Researcher: The target is a bacterial 4-hydroxybenzoyl-CoA thioesterase.

Target sequence: MSMFTHHRKVRFEDCDPAGIVFYPNYILMLHRHFEDWFADGLGISLGTMNLDRKIGFPIKNLNVDFQRPSRLEDVLEWKLQVISTGTSSITLGVEAECIGETRITVKLTVVAVNLSKNPIVPCSIPEDIREQILKFKNEN

Starting minibinder: SALEELQKEVEEIKRKRNLSSFEKAELAIALAGAKFGPPGFNVTINFDDDGKVTVDPSVANPEAQEASQEYEIKRAREFLRQFS

The predicted pose of the binder on its target:
Amino acid sequence: MSMFTHHRKVRFEDCDPAGIVFYPNYILMLHRHFEDWFADGLGISLGTMNLDRKIGFPIKNLNVDFQRPSRLEDVLEWKLQVISTGTSSITLGVEAECIGETRITVKLTVVAVNLSKNPIVPCSIPEDIREQILKFKNEN
Amino acid sequence: SALEELQKEVEEIKRKRNLSSFEKAELAIALAGAKFGPPGFNVTINFDDDGKVTVDPSVANPEAQEASQEYEIKRAREFLRQFS
Repeated sequence: MSMFTHHRKVRFEDCDPAGIVFYPNYILMLHRHFEDWFADGLGISLGTMNLDRKIGFPIKNLNVDFQRPSRLEDVLEWKLQVISTGTSSITLGVEAECIGETRITVKLTVVAVNLSKNPIVPCSIPEDIREQILKFKNEN
Repeated sequence: SALEELQKEVEEIKRKRNLSSFEKAELAIALAGAKFGPPGFNVTINFDDDGKVTVDPSVANPEAQEASQEYEIKRAREFLRQFS
């Protein structure tokens, strides 16, 4: 099993005037971690997927549990693993911790869509990408 | 009410801008934080086939809702300015 892990420091832009991370900024951080997972984990950026291969991965479902506040200068350890995949879908477990304390837990489902269509429709995850995705799935 | 005005501002942004699903999630979370947080809360956000968002709170913290709601609405309105 392999989790995709990056560390990110909480900066002024993430916080409200009290120095506590404002809830939507966790979603910004989640989005960046998802982008990094494609680029550094899967080996092909979301930009390349969107622009060259015409495949997007919009959110279908998002469950978020905001547990403990994070503060300016906290270093958040963001961890991502694949829970399951379907023909077009990927379900991810993502969490951020600070020194072993969980701050946010996320279950995120995204769906591969064909960006060449109008309206946009689901499409199969390309097999080369699927092979890389499965490296992050915990079996048993 | 101030919460109703915040909701209208969110709908106005969604009408004026072509938002990504992550940006729509950000707006949904700003509004959910005003309704149900702090100190912590759980929320489920669903996107239908047209990209429209529904929000399902699964847990709310009843102890913190009075004074903190006004503060959370103020913070949410400030957050929304990046989309204007």

Modeller: All structures and outcomes here are computed, with no experimental measurement behind them.

Researcher: What do the binder substitutions Ile29Glu, Tyr71Leu and Phe79Tyr do?

Modeller: They are predicted to destabilize the complex severely, leaving no reliable binding geometry. Ile29, in the binder's second helix, originally sits among target Tyr23, Pro24, Ile27 and Phe66, where burying a charge is probably costly. Changes in the third helix may contribute: Leu71 cannot hydrogen-bond to target Asp16, and Tyr79 brings a hydroxyl near target Phe22 and Pro24.

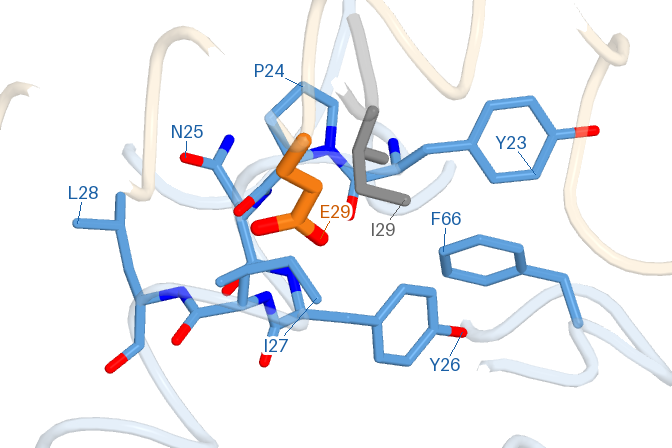
Ile29Glu overlaid on the earlier pose near target Tyr23, Ile27 and Phe66, with the old side chain gray, the new orange and target residues blue. Here and below, any dashes link polar atoms that lie close in one sampled model; the discussion ignores those that don't recur across predictions.

Researcher: And Phe22Trp, Phe41Leu and Glu72Trp?

Modeller: The modelled interface improves, and this variant becomes the template. In the second helix, Trp22 keeps phenylalanine's contacts with target Leu30, His31, Phe34 and Ile59 and adds Ile27 and Leu108. Trp72 lies against target Phe22 and Tyr23, which glutamate only grazes. Leu41, in the binder's strand, gives up target Tyr23 but holds Phe66. Broader hydrophobic burial may explain the joint gain.

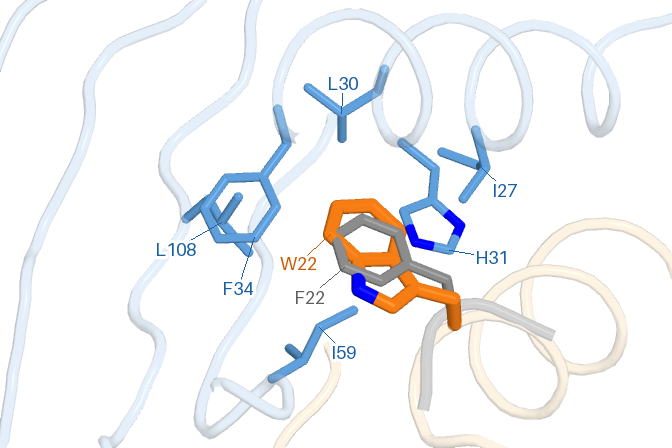
Phe22Trp among target Ile27, Leu30, His31, Phe34, Ile59 and Leu108.

Researcher: What about Ser21Thr, Trp22Phe and Ile29Val on that template?

Modeller: Predicted affinity is about the same, so the template stays. Threonine preserves serine's hydrogen bond to the target Ile59 backbone, and valine keeps isoleucine's partners. Phenylalanine loses target Ile27 and Leu108, suggesting those contacts are dispensable here.

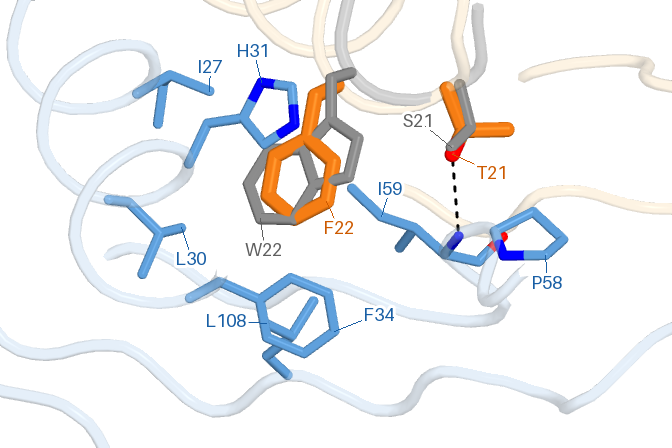
Trp22Phe and Ser21Thr beside target Leu30, Pro58, Ile59 and Leu108.

Researcher: Trp22Tyr, Pro38Met and Leu41Val?

Modeller: That variant ranks far worse. Tyr22 retains only target His31 and Ile59, perhaps because its hydroxyl suits the hydrophobic pocket poorly. Val41 keeps its backbone bond to target Phe66 but loses the side-chain contact, although Met38, in a loop, now reaches that ring.

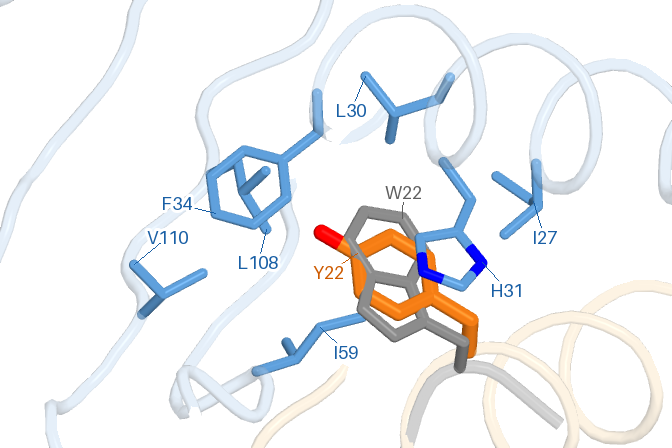
Trp22Tyr near target Leu30, His31, Phe34 and Ile59.

Researcher: How do Trp22Ile, Gly33Phe and Phe79His fare?

Modeller: The modelled interface deteriorates sharply. Ile22 no longer reaches target Leu30, Phe34 or Leu108, probably underfilling the pocket. Phe33 adds contact with target Tyr23, but nearby binder Ala30 loses its backbone bond to it. His79 keeps phenylalanine's partners with a more polar ring.

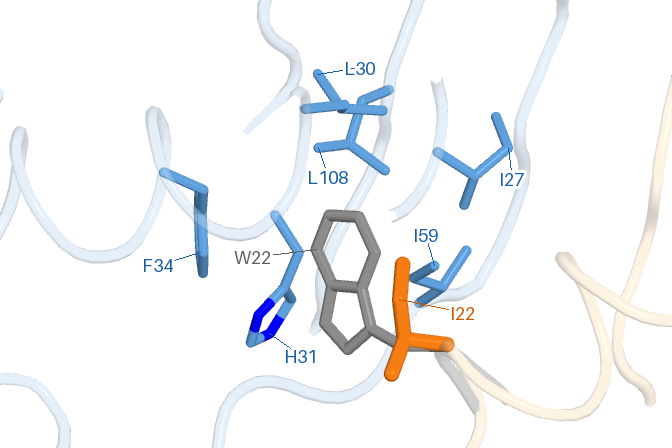
Trp22Ile near target Ile27, His31, Phe34 and Ile59.

Researcher: Suppose we make Trp22His, Ala25Leu and Phe47Arg.

Modeller: Predicted affinity is much lower, with no dependable placement of the binder. Histidine makes the pocket residue smaller and more polar. Leucine may crowd target Ile27, Ile59 and Leu62, which Ala25 just brushes. Arginine replaces a strand residue's ring against target Ile59 and Lys60, possibly repelling the lysine.

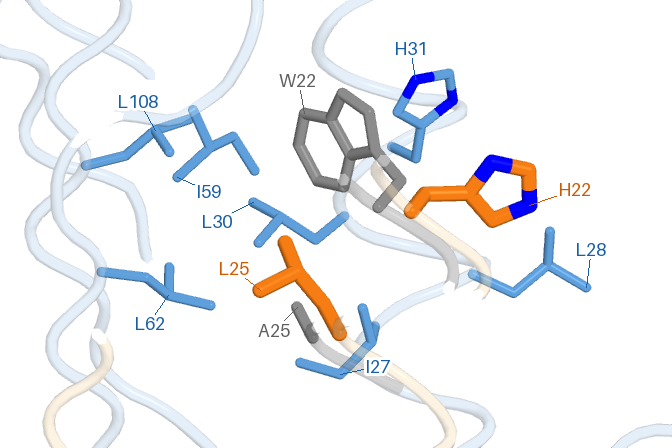
Trp22His and Ala25Leu near target Ile27, His31, Ile59 and Leu62.

Researcher: Ser21Thr, Trp72Asn and Arg75Leu?

Modeller: The ranking is essentially unchanged. Thr21 again preserves serine's contacts. Asn72 lets go of target Phe22 and Tyr23, while Leu75, also in the third helix, keeps target Asp16 and Phe22 but loses Pro17. Binder Leu41 picks up Tyr23, which might compensate.

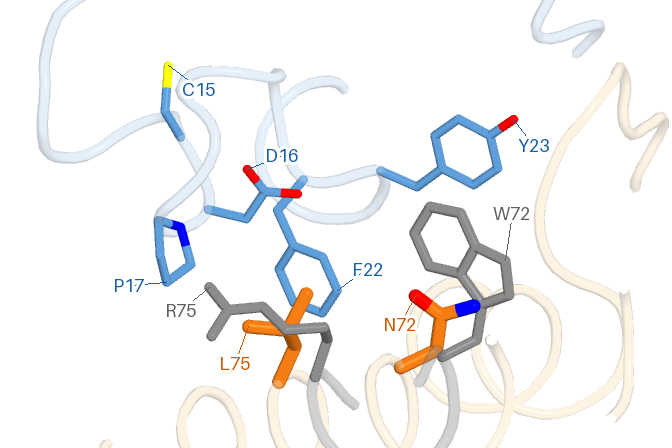
Arg75Leu and Trp72Asn near target Asp16, Pro17, Phe22 and Tyr23.

Researcher: What follows from Val10Ile, Asn42His and Tyr71Lys?

Modeller: They are computed to be roughly neutral. Position 10, in the first helix, stays off the interface. On the strand, His42 trades a hydrogen bond with target Asn63 for bonds to Asp65 and the Val64 backbone. Lys71 drops tyrosine's bond to target Asp16, but binder Arg75 forms a salt bridge there, so the exchanges may balance.

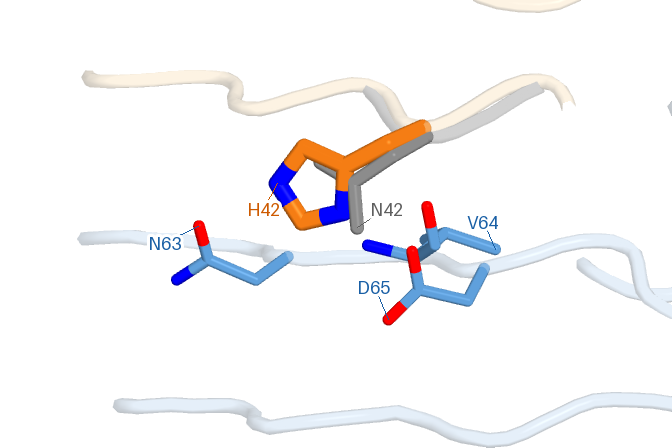
Asn42His beside target Asn63, Val64 and Asp65.

Researcher: And Leu41Phe, Arg75Phe and Phe79Leu?

Modeller: This variant ranks worse. Phe41 touches target Tyr23 but loses both packing and backbone bonding with Phe66, which may loosen the end of the strand pairing. Phe75 and Leu79 keep their predecessors' partners, so the contacts say little about their share.

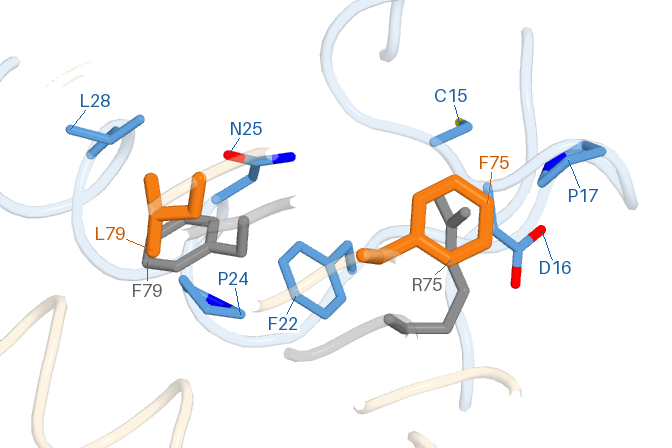
Arg75Phe and Phe79Leu near target Asp16, Pro17, Phe22 and Pro24.

Researcher: Glu26Arg, Gly33Asn and Arg75Leu?

Modeller: Predicted affinity hardly moves. Arg26, in the second helix, rests against target Ile27 and Leu28 as glutamate does, suggesting that the chain's hydrocarbon portion matters more than its charge. Asn33 gains contact with target Tyr23, and Leu75 keeps arginine's partners.

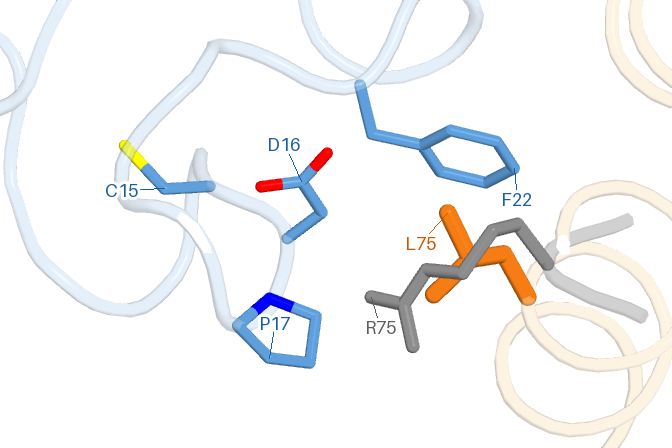
Arg75Leu beside target Asp16, Pro17 and Phe22.

Researcher: What happens with Glu26Asp, Ile29Val and Arg75Gly?

Modeller: The modelled interface holds about level. The shorter Asp26 exchanges target Leu28 for Pro24, while Val29 loses Pro24. Gly75 gives up nearly all of arginine's contact, so that side chain appears to contribute little.

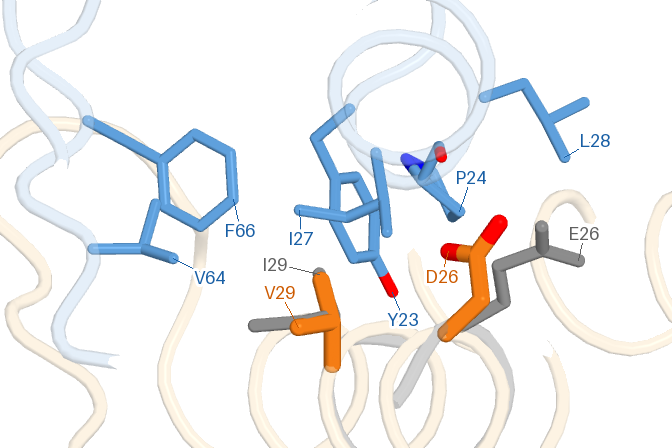
Ile29Val and Glu26Asp near target Tyr23, Pro24, Ile27 and Leu28.

Researcher: Glu26Lys, Leu41Ala and Trp72Glu?

Modeller: Together they are computed to be strongly unfavorable. Lys26 keeps the same partners, but Ala41 loses the backbone bond to target Phe66 and scarcely reaches it. Glu72 replaces aromatic packing with a hydrogen bond to target Tyr23. Since an earlier variant tolerates Asn72, I suspect position 41 most.

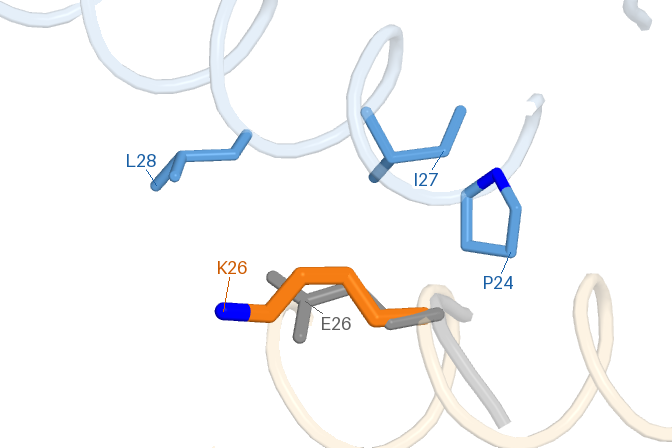
Glu26Lys beside target Pro24, Ile27 and Leu28.

Researcher: How about Trp22Phe, Tyr71Arg and Phe79Ala?

Modeller: Predicted affinity is far lower, despite a salt bridge from Arg71 to target Asp16. Binder Phe22 makes the same contacts as in the earlier neutral variant. Ala79 keeps target Phe22 but loses Pro24, so removing the ring at 79 is a plausible cause.

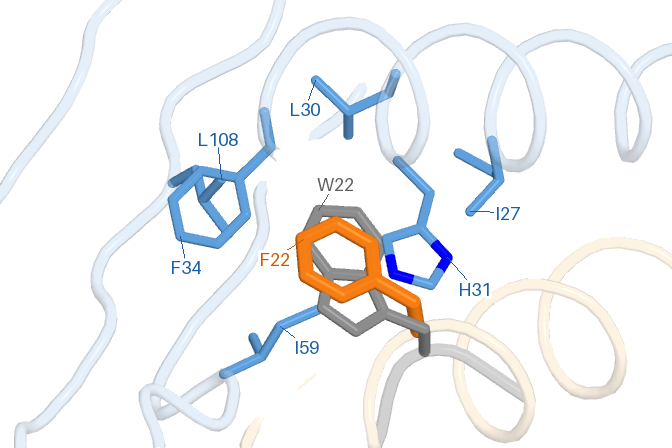
Trp22Phe among target Leu30, His31, Phe34 and Ile59.

Researcher: Ala25Trp, Ile29Ser and Ile45Gln?

Modeller: These are predicted to destabilize the complex greatly, and no trustworthy pose emerges. Tryptophan probably overfills the space at 25. Serine removes the hydrophobic bulk at 29, and glutamine puts a polar group where the strand's Ile45 meets target Leu62. Any could be responsible.

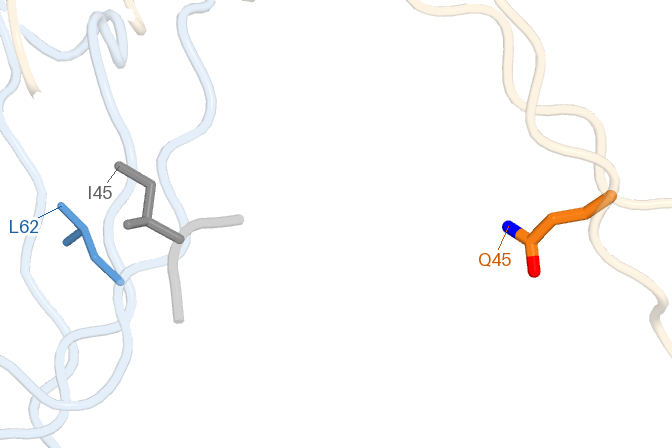
Ile45Gln overlaid on the earlier pose beside target Leu62.

Researcher: What do Glu26Gln, Asn42Ala and Ile45Thr give?

Modeller: The modelled interface deteriorates. Gln26 gains a hydrogen bond to the target Pro24 backbone but leaves Leu28. Ala42 cannot bond to target Asn63. Thr45 preserves the backbone pairing but swaps packing against target Leu62 for another hydrogen bond, probably a poor trade beside a leucine.

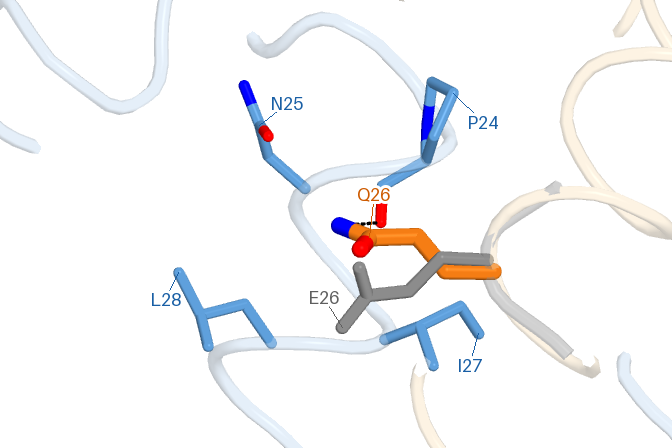
Glu26Gln near target Pro24, Ile27 and Leu28.

Researcher: Trp22Tyr, Ala25Gly and Tyr71Phe?

Modeller: The combination ranks much worse. Tyr22 loses target Ile27, Phe34 and Leu108. Gly25 removes alanine's light contact and may weaken the helix. Phe71 cannot bond to target Asp16, though the Lys71 variant tolerates that loss.

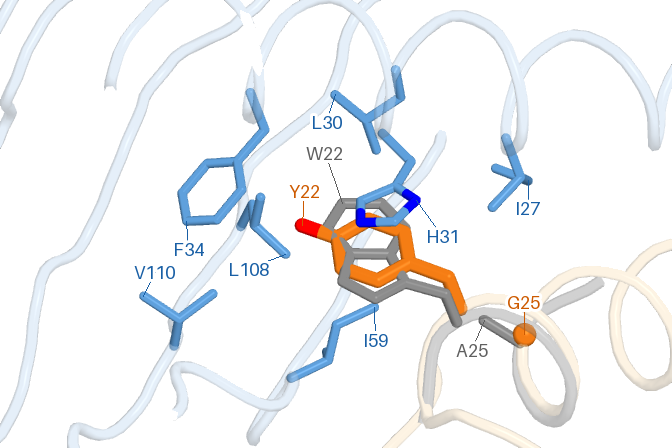
Trp22Tyr and Ala25Gly near target Ile27, Leu30, His31 and Ile59.

Researcher: And Trp22Tyr with Gly33Trp and Asn42Asp?

Modeller: This is computed to be highly unfavorable. Tyr22 holds only target His31 and Ile59. Trp33 leans against target Tyr23, while binder Ala30 and Ala34 lose their backbone bonds to it. Asp42 loses target Asn63 and may be repelled by Asp65.

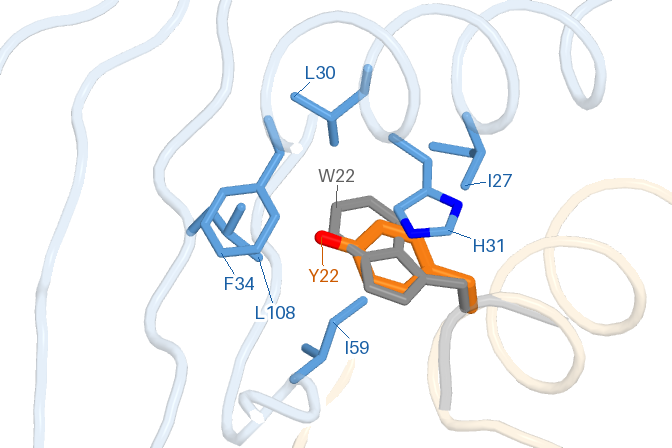
Trp22Tyr near target His31, Phe34, Ile59 and Leu108.

Researcher: Ser21Thr, Glu26Met and Ala30Leu?

Modeller: They are predicted to stabilize the complex, making this the new template. Met26 covers target Ile27 and Leu28 without a charge. Binder Leu30 keeps alanine's contacts with target Pro24 and Tyr23 and adds Phe22. Thr21 behaves like serine and appears in neutral variants, so the two hydrophobic substitutions are the likelier contributors.

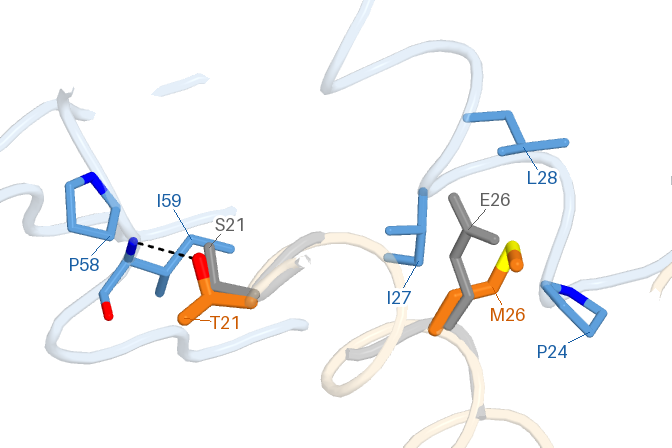
Glu26Met and Ser21Thr beside target Ile27, Leu28, Pro58 and Ile59.

Researcher: What about Pro38Gly, Asn61Asp and Arg75Gln on this template?

Modeller: The ranking stays much the same. Gly38 replaces proline's packing against target Tyr23 with a backbone hydrogen bond. Binder position 61, in a loop, makes no lasting contact either way. Gln75 keeps target Pro17 and Phe22 and adds Asp16, while binder Leu30 loses Phe22 and its bond to Tyr23, so gains and losses may cancel.

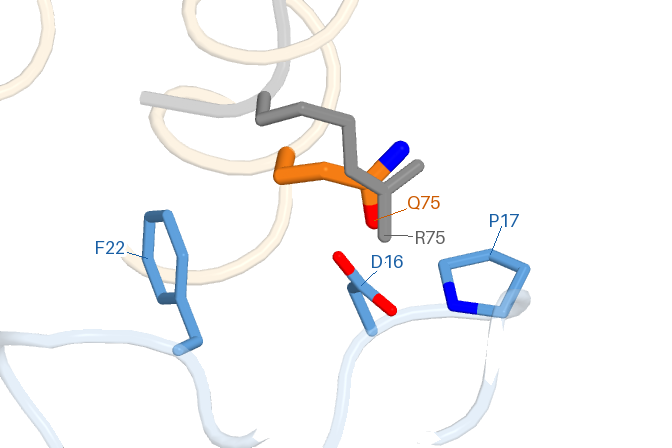
Arg75Gln beside target Asp16, Pro17 and Phe22.

Researcher: Which design ranks best overall?

Modeller: The one carrying Ser21Thr, Phe22Trp, Glu26Met, Ala30Leu, Phe41Leu and Glu72Trp, which has a confidently modelled interface and higher predicted affinity than the start.

Final sequence: SALEELQKEVEEIKRKRNLSTWEKAMLAILLAGAKFGPPGLNVTINFDDDGKVTVDPSVANPEAQEASQEYWIKRAREFLRQFS

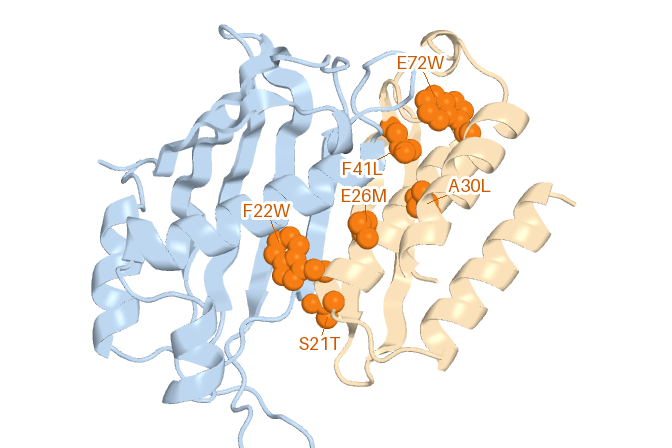
The final complex, with the target pale blue, the binder pale orange and side chains that differ from the start as orange spheres.

Researcher: What does this target want from a binder?

Modeller: The predictions favor a strand paired with target Lys60 through Phe66, carrying Leu41, Ile45 and Phe47, with a neutral hydrogen-bonding side chain at 42. Beside it, they favor a helix that places tryptophan or phenylalanine at 22 in the pocket around target Leu30, His31, Phe34 and Ile59. That helix does best with serine or threonine at 21, alanine at 25, isoleucine or valine at 29, and Met26 and Leu30 covering the target's hydrophobic surface. Binder Phe79 seems worth keeping against target Phe22 and Pro24, whereas 71 and 75 look permissive.

The predictions argue against tyrosine, histidine or isoleucine at 22, polar residues at 29 and 45, large rings at 33 and shorter side chains at 41. Because every variant combines substitutions, these preferences for individual positions remain inferences.